Nanobody swaps against a DUF2281 domain-containing protein

A phenylalanine on a loop is the most distinctive residue of this site on the target, a DUF2281 domain-containing protein from Bacteroidota. The binder is a 113-residue nanobody, numbered sequentially rather than by an antibody scheme. All structures and binding effects here come from computation, and none has been measured.

Target sequence: MKGIIRYIKNDICAIELQNTFFVIFEDFLGISDVDDIVSGNLESLGETNIRNESKNMDLVGFLDDIYLNEDEAKEKLKS

Starting nanobody: QVQLQESGGGLVQAGGSLRLSCAASGNGFSNMIMGWYRQAPGKEREFVAAILYDGRPIYADSVKGRFTISRDNAKNTVYLQMNSLKPEDTAVYYCASLRYKYWGQGTQVTVSS

In silico complex, binder last:
Amino acid sequence: MKGIIRYIKNDICAIELQNTFFVIFEDFLGISDVDDIVSGNLESLGETNIRNESKNMDLVGFLDDIYLNEDEAKEKLKS
Amino acid sequence: QVQLQESGGGLVQAGGSLRLSCAASGNGFSNMIMGWYRQAPGKEREFVAAILYDGRPIYADSVKGRFTISRDNAKNTVYLQMNSLKPEDTAVYYCASLRYKYWGQGTQVTVSS
């Protein structure tokens, strides 16, 4: 499954998936940028490893939320 | 709470090697994702390497093949072996517990030509 990072605040990424839902992923490495393409398991909450395809690098982080719309994802980043 | 202390920094000529150590005190080291970051004068802090609690490493492209991160859970210590050093590796190197955002005080590495 692939996604595009649309928003970042404090290394917390809002990722738009191909199914148009958003997920919230905390990037523990702090290396991701907006518009980066990521791949992996983006539908199971908790600690997970994903790939940052744009950086050619594995990420480790935490999926905090799934099945969000864009407004919900943006609101999650404001907290 | 975890306290982190770096050591092993210093002055080295280009092409040389250094080994940094990071001693952690406190509980739960074996369940922590540990990493090294560096900051050169006038630049933002950048990611160097991380090691997962199972020993799997992650490297920035700029250090792949030259640096090796490792951990010794029995000694609560993370290492960064730095080989083939270049002047652009000159920075203060920081040890970190990534998820909990604990940082060490930093150790200076200076690579002269």

That phenylalanine, Phe28, forms a hydrophobic patch with the target's Leu29, Ile31, Met57 and Val60, bordered by polar Glu47, Asn49 and Asp58. The nanobody covers it with Ile33 from CDR1, Leu52, Tyr53 and Ile58 from CDR2, and Leu98 and Arg99 from CDR3. In its framework, Tyr37 hydrogen-bonds to the backbone of target Leu29, and Phe47 lies against target Leu29, Ile31 and Met57. Each trial makes swaps in the reference, the best design so far, and is compared with it.

Trial 1, p.Ile58Ala in CDR2, is expected to reduce affinity. The isoleucine rests on target Leu29 and Val60, and alanine is probably too short to reach across them. The variant has no reliable modelled pose.

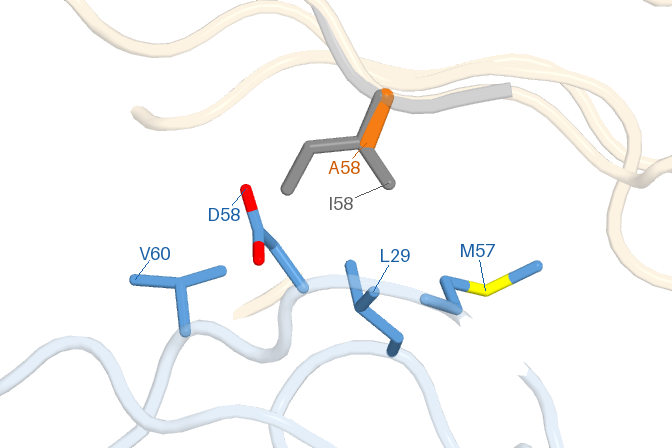
The p.Ile58Ala variant is laid onto the earlier pose near target Leu29 and Val60, with the old side chain gray, the new one orange and target residues blue. Only one of the repeated predictions is pictured each time, with dashes for its possible hydrogen bonds; only those that persist from model to model count as bonds in the text.

In trial 2, p.Ile33Ser in CDR1 is expected to hurt. The isoleucine touches target Phe28 and Val60, greasy surfaces that a small polar serine would presumably cover poorly. The model cannot place this variant with confidence.

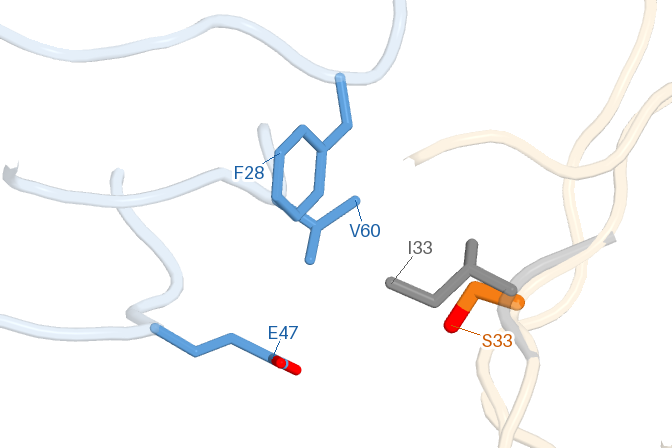
The p.Ile33Ser variant is overlaid on the earlier pose beside target Phe28, Glu47 and Val60.

Trial 3 combines p.Arg99Met and p.Lys101Arg in CDR3, and the pair is computed to be strongly unfavorable. The nanobody's Arg99 lies against target Phe28, while its Lys101 has no lasting contact. No dependable pose emerges, and neither swap can be singled out.

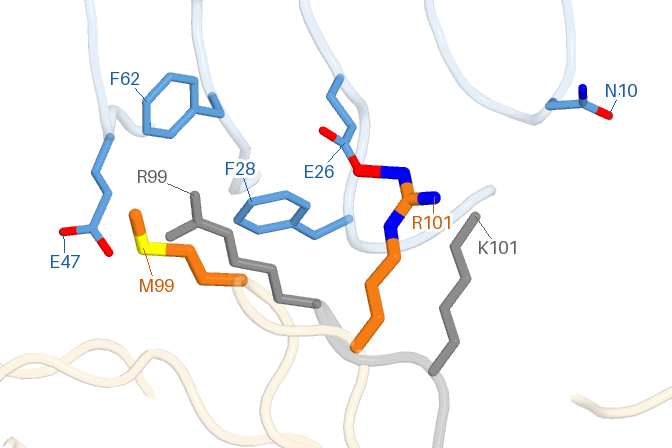
The swaps p.Arg99Met and p.Lys101Arg are shown with target Asn10, Glu26, Phe28 and Glu47.

With p.Ile58Met and p.Leu98Ser, trial 4 is much less likely to bind, by the model. Both original side chains touch target Leu29, and the leucine also meets Phe28. Disturbing that hydrophobic cover from both sides may explain why the pose becomes uncertain.

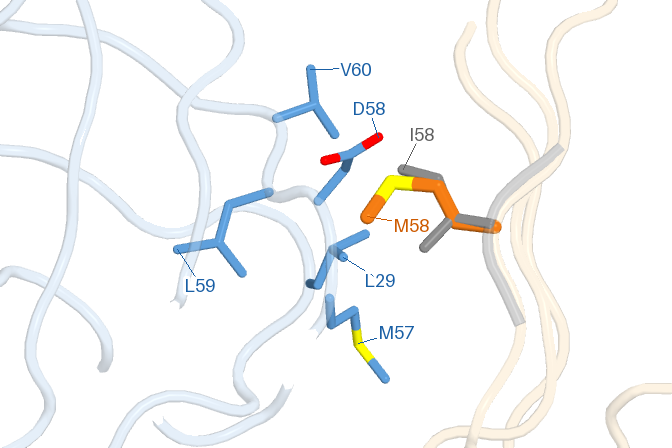
The p.Ile58Met swap is laid onto the earlier pose among target Leu29, Met57, Asp58 and Val60.

Trial 5 makes p.Ile33Val, which is expected to reduce affinity. Valine keeps isoleucine's branching but is a carbon shorter, and it yields no trustworthy pose. Spanning target Phe28 and Val60 seems to take length as well as hydrophobicity.

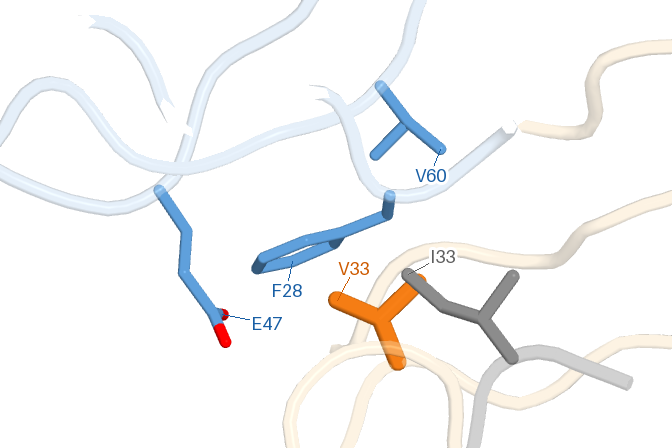
The p.Ile33Val swap appears beside target Phe28, Glu47 and Val60.

The swaps in trial 6, p.Ile58Glu and p.Leu98Trp, are expected to hurt badly. Glutamate would bring a charge to target Leu29 and Val60, near acidic Asp58, and tryptophan could crowd Phe28 and Leu29. Either might be responsible, and there is no firm pose to consult.

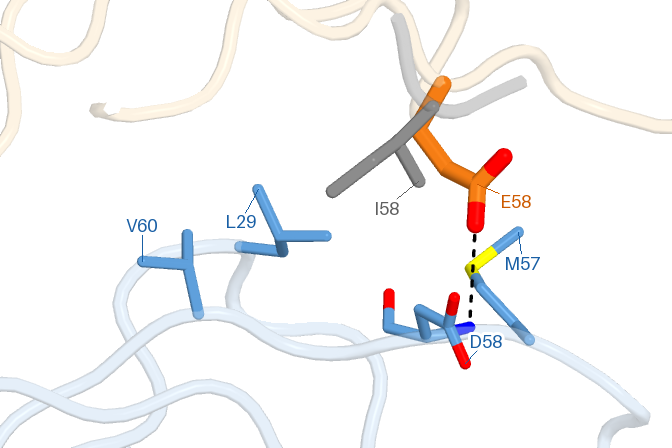
The p.Ile58Glu swap is drawn with target Leu29, Met57, Asp58 and Val60.

In trial 7, p.Ala50Ile in CDR2 is computed to be highly unfavorable. The alanine only grazes target Leu29, but the variant cannot be placed reliably, which suggests there is no room for a branched side chain.

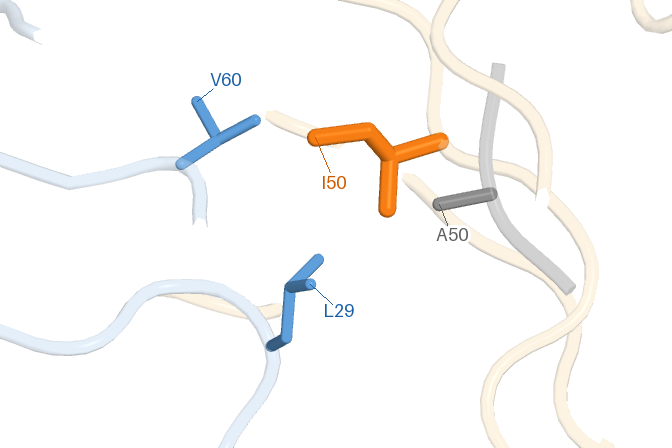
The p.Ala50Ile swap is shown near target Leu29 and Val60.

Trial 8, p.Leu52Gln in CDR2, is expected to enhance affinity. Glutamine keeps the leucine's contact with target Val60 and adds a hydrogen bond to Asn49, while the nanobody's Ile58 gains contact with target Asp58. A carbon stem with a polar tip plausibly suits the rim of the patch. This design becomes the reference.

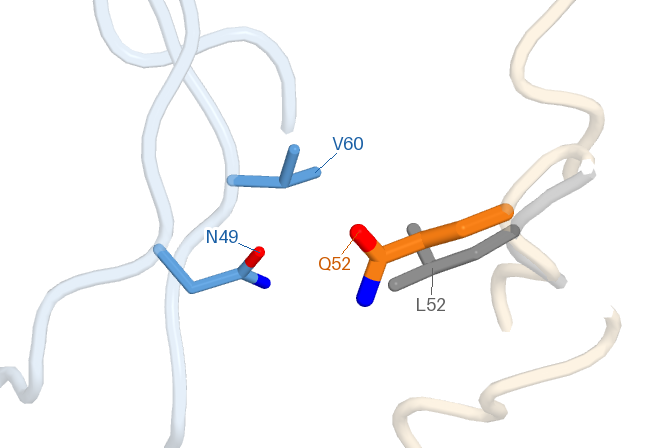
The p.Leu52Gln swap is drawn with target Asn49 and Val60.

For trial 9, p.Pro57Ala in CDR2 leaves predicted affinity essentially unchanged. Neither residue makes steady contact with the target, and the reference keeps its proline.

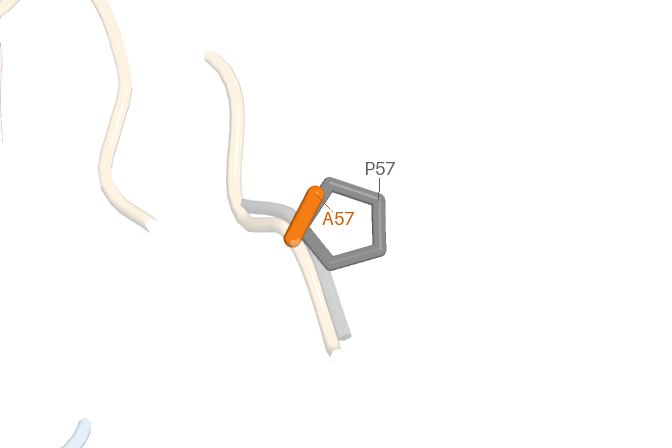
The p.Pro57Ala swap is shown with no target residue close enough to draw.

Trial 10 makes p.Ile33Thr, which is expected to reduce affinity sharply. Threonine still touches target Phe28 and hydrogen-bonds to Glu47, but it loses Val60. The nanobody's Tyr53 gives up its own hydrogen bond to target Glu47, and its Ile58 leaves target Leu29. The new bonds, including a salt bridge from nanobody Arg99 to target Glu26, apparently cannot repay these losses.

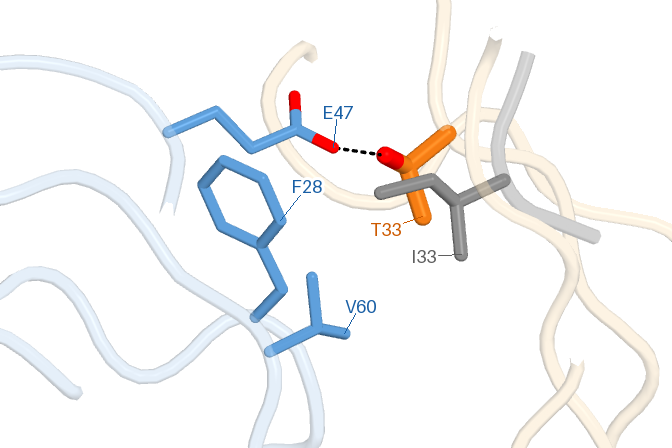
The p.Ile33Thr swap appears with target Phe28, Glu47 and Val60.

In trial 11, p.Tyr53Phe with p.Arg56Tyr makes the nanobody less likely to bind, by the model. Without the hydroxyl, position 53 loses its hydrogen bond to target Glu47 and only brushes that residue. The new tyrosine trades arginine's faint contact with target Asn49 for a hydrogen bond to Asp58. The lost hydroxyl is a plausible cause, though it is not tested alone.

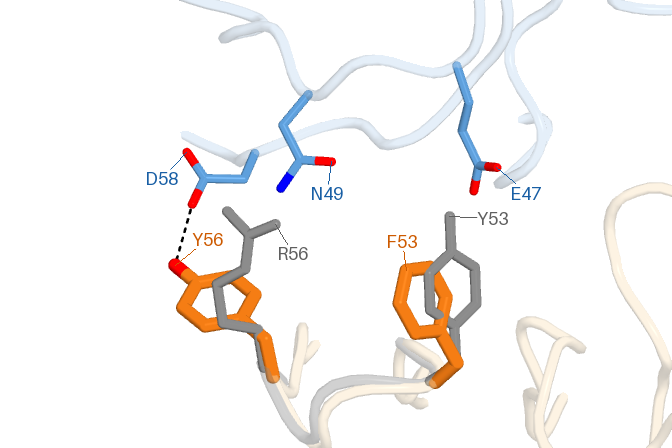
The swaps p.Tyr53Phe and p.Arg56Tyr are shown with target Glu47, Asn49 and Asp58.

Trial 12, p.Ile58Gln, is computed to be very unfavorable. In the current reference, the isoleucine nestles among target Leu29, Met57, Asp58 and Val60. An amide probably matches this largely nonpolar surface poorly, and the pose is left uncertain.

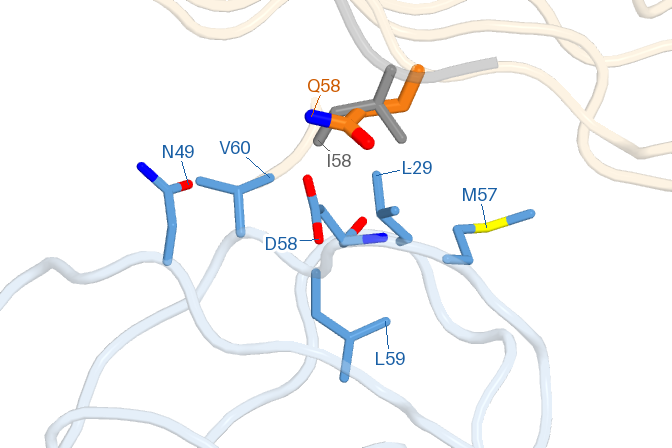
The p.Ile58Gln swap is drawn among target Leu29, Met57, Asp58 and Val60.

The swap in trial 13, p.Ile58Leu, is expected to hurt. Leucine retains target Leu29, Asp58 and Val60 but misses Met57. Since the two side chains are isomers, shape appears to matter here along with hydrophobicity.

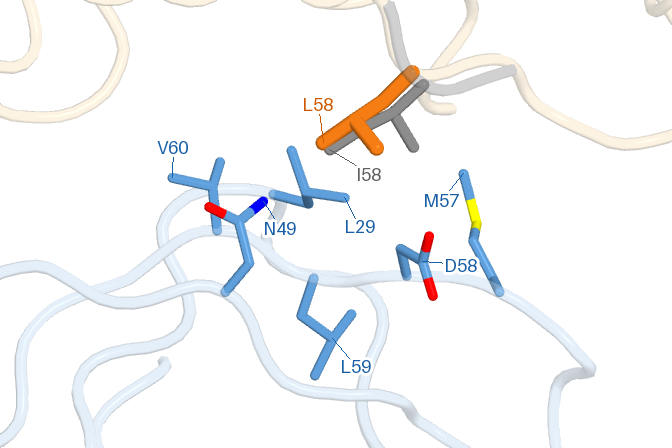
The p.Ile58Leu swap is shown with target Leu29, Met57, Asp58 and Val60.

Trial 14 pairs p.Gln52Leu with p.Tyr53Trp and is expected to reduce affinity greatly. The new residues still lie against target Val60 and Glu47, respectively, but the hydrogen bonds to Asn49 and Glu47 are gone. Leucine is already the less favored choice in trial 8, and tryptophan may add to the cost.

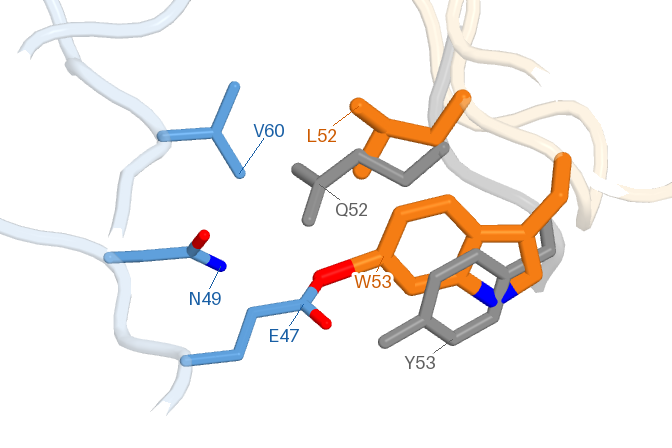
The swaps p.Gln52Leu and p.Tyr53Trp appear beside target Glu47, Asn49 and Val60.

With p.Ile58Phe, trial 15 is far less likely to bind, by the model. No convincing pose is found. The rigid ring is hydrophobic, but may be too bulky for the space isoleucine fills beside target Leu29 and Val60.

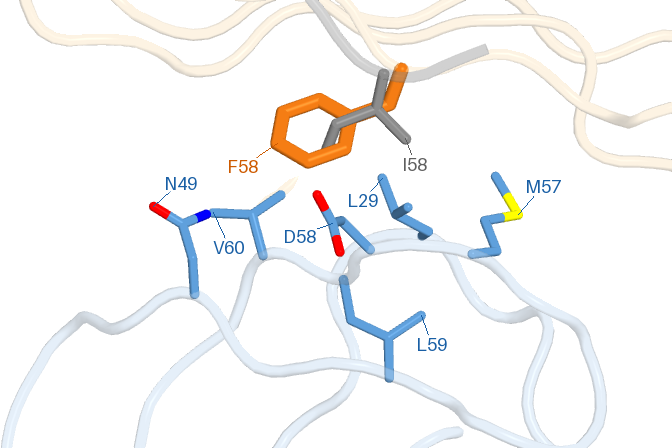
The p.Ile58Phe swap is drawn near target Leu29, Met57, Asp58 and Val60.

In trial 16, p.Lys101Thr in CDR3 is computed to be about neutral. Lysine only skims target Asn10 and threonine has no steady partner, so little seems to be at stake. The reference keeps lysine.

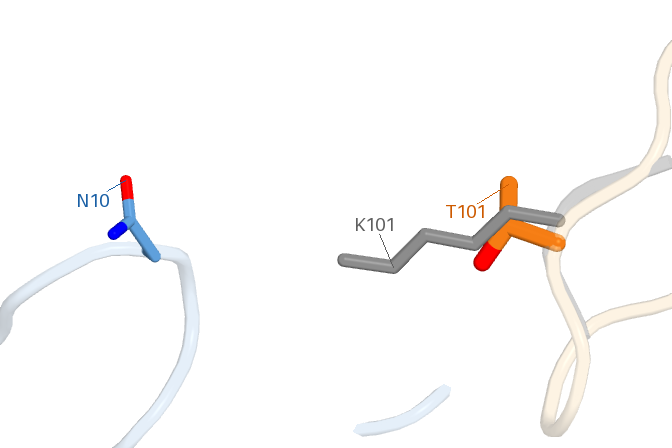
The p.Lys101Thr swap is shown near target Asn10.

Trial 17 combines p.Arg56Lys in CDR2 with p.Tyr100Val in CDR3, and together they are expected to help. Lysine grazes target Asn49 as arginine does, and position 100 makes no steady contact either way. The nanobody's Lys101 gains a hydrogen bond to the backbone of target Phe28, so the effect may be indirect. Neither swap can take the credit alone, and both enter the reference.

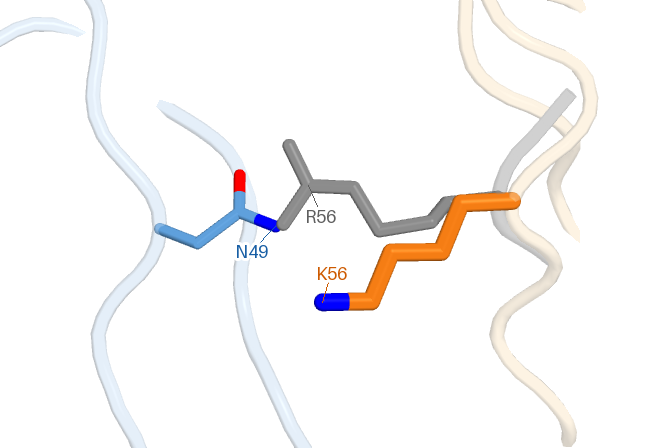
The p.Arg56Lys swap is drawn beside target Asn49.

Trial 18, p.Arg99Tyr, is expected to reduce affinity. The arginine now forms a salt bridge with target Glu47 as well as lying against Phe28. Tyrosine keeps only the Phe28 contact, while the nanobody's Ile58 gains contact with target Met57. These changes alone do not establish the cause.

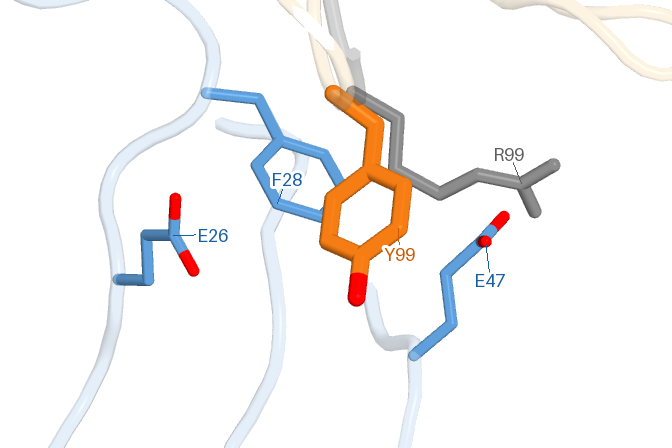
The p.Arg99Tyr swap appears with target Glu26, Phe28 and Glu47.

In trial 19, p.Arg99Pro is expected to enhance affinity. Proline also keeps target Phe28 and loses the salt bridge, so that loss cannot by itself explain the tyrosine result. The nanobody's Lys101 drops its hydrogen bond, and framework Asp61 gains contact with target Asn56. Proline's compact ring may fit Phe28 well or stiffen CDR3, and the swap joins the reference.

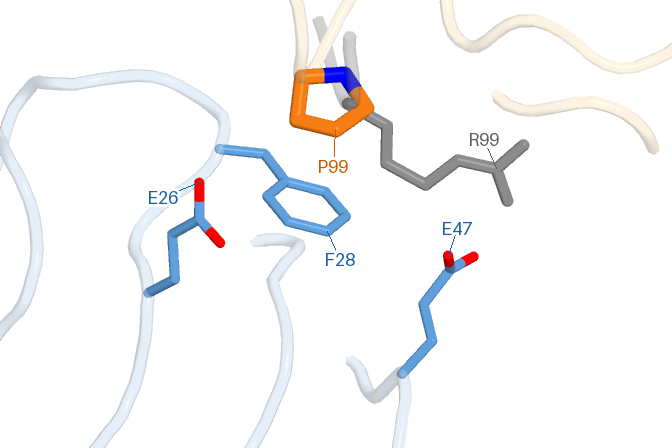
The p.Arg99Pro swap is shown with target Glu26, Phe28 and Glu47.

The best design overall carries p.Leu52Gln, p.Arg56Lys, p.Arg99Pro and p.Tyr100Val. It is much more likely to bind than the starting nanobody, by the model, and its interface is confidently predicted.

Final nanobody: QVQLQESGGGLVQAGGSLRLSCAASGNGFSNMIMGWYRQAPGKEREFVAAIQYDGKPIYADSVKGRFTISRDNAKNTVYLQMNSLKPEDTAVYYCASLPVKYWGQGTQVTVSS

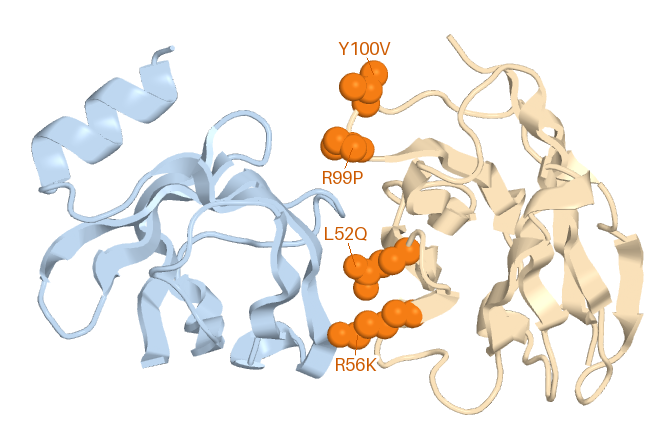
The final complex shows the target in pale blue, the binder in pale orange and the side chains that differ from the start as orange spheres.

In this complex, nanobody Gln52 still touches target Val60, but its hydrogen bond to Asn49 is no longer evident, and nanobody Leu98 has dropped out of the contacts. Framework Asp61 and Lys64 hydrogen-bond to target Asn56, although Lys64 also sits near the like charge of target Arg51.

The predictions favor closely fitted hydrophobic cover over target Phe28, Leu29 and Val60. That means isoleucine at nanobody positions 33 and 58, a small residue at 50 and proline at 99, with the untested framework Tyr37 and Phe47 left in place. At the polar rim they favor glutamine at 52 and, less certainly, tyrosine at 53 for its hydrogen bond to target Glu47. Lysine at 56 and valine at 100 are supported only as a pair, while positions 57 and 101 tolerate alanine and threonine, respectively. The predictions weigh against shorter or polar side chains at 33 and 58, a different hydrophobic shape at 58, extra bulk at 50 and tyrosine at 99.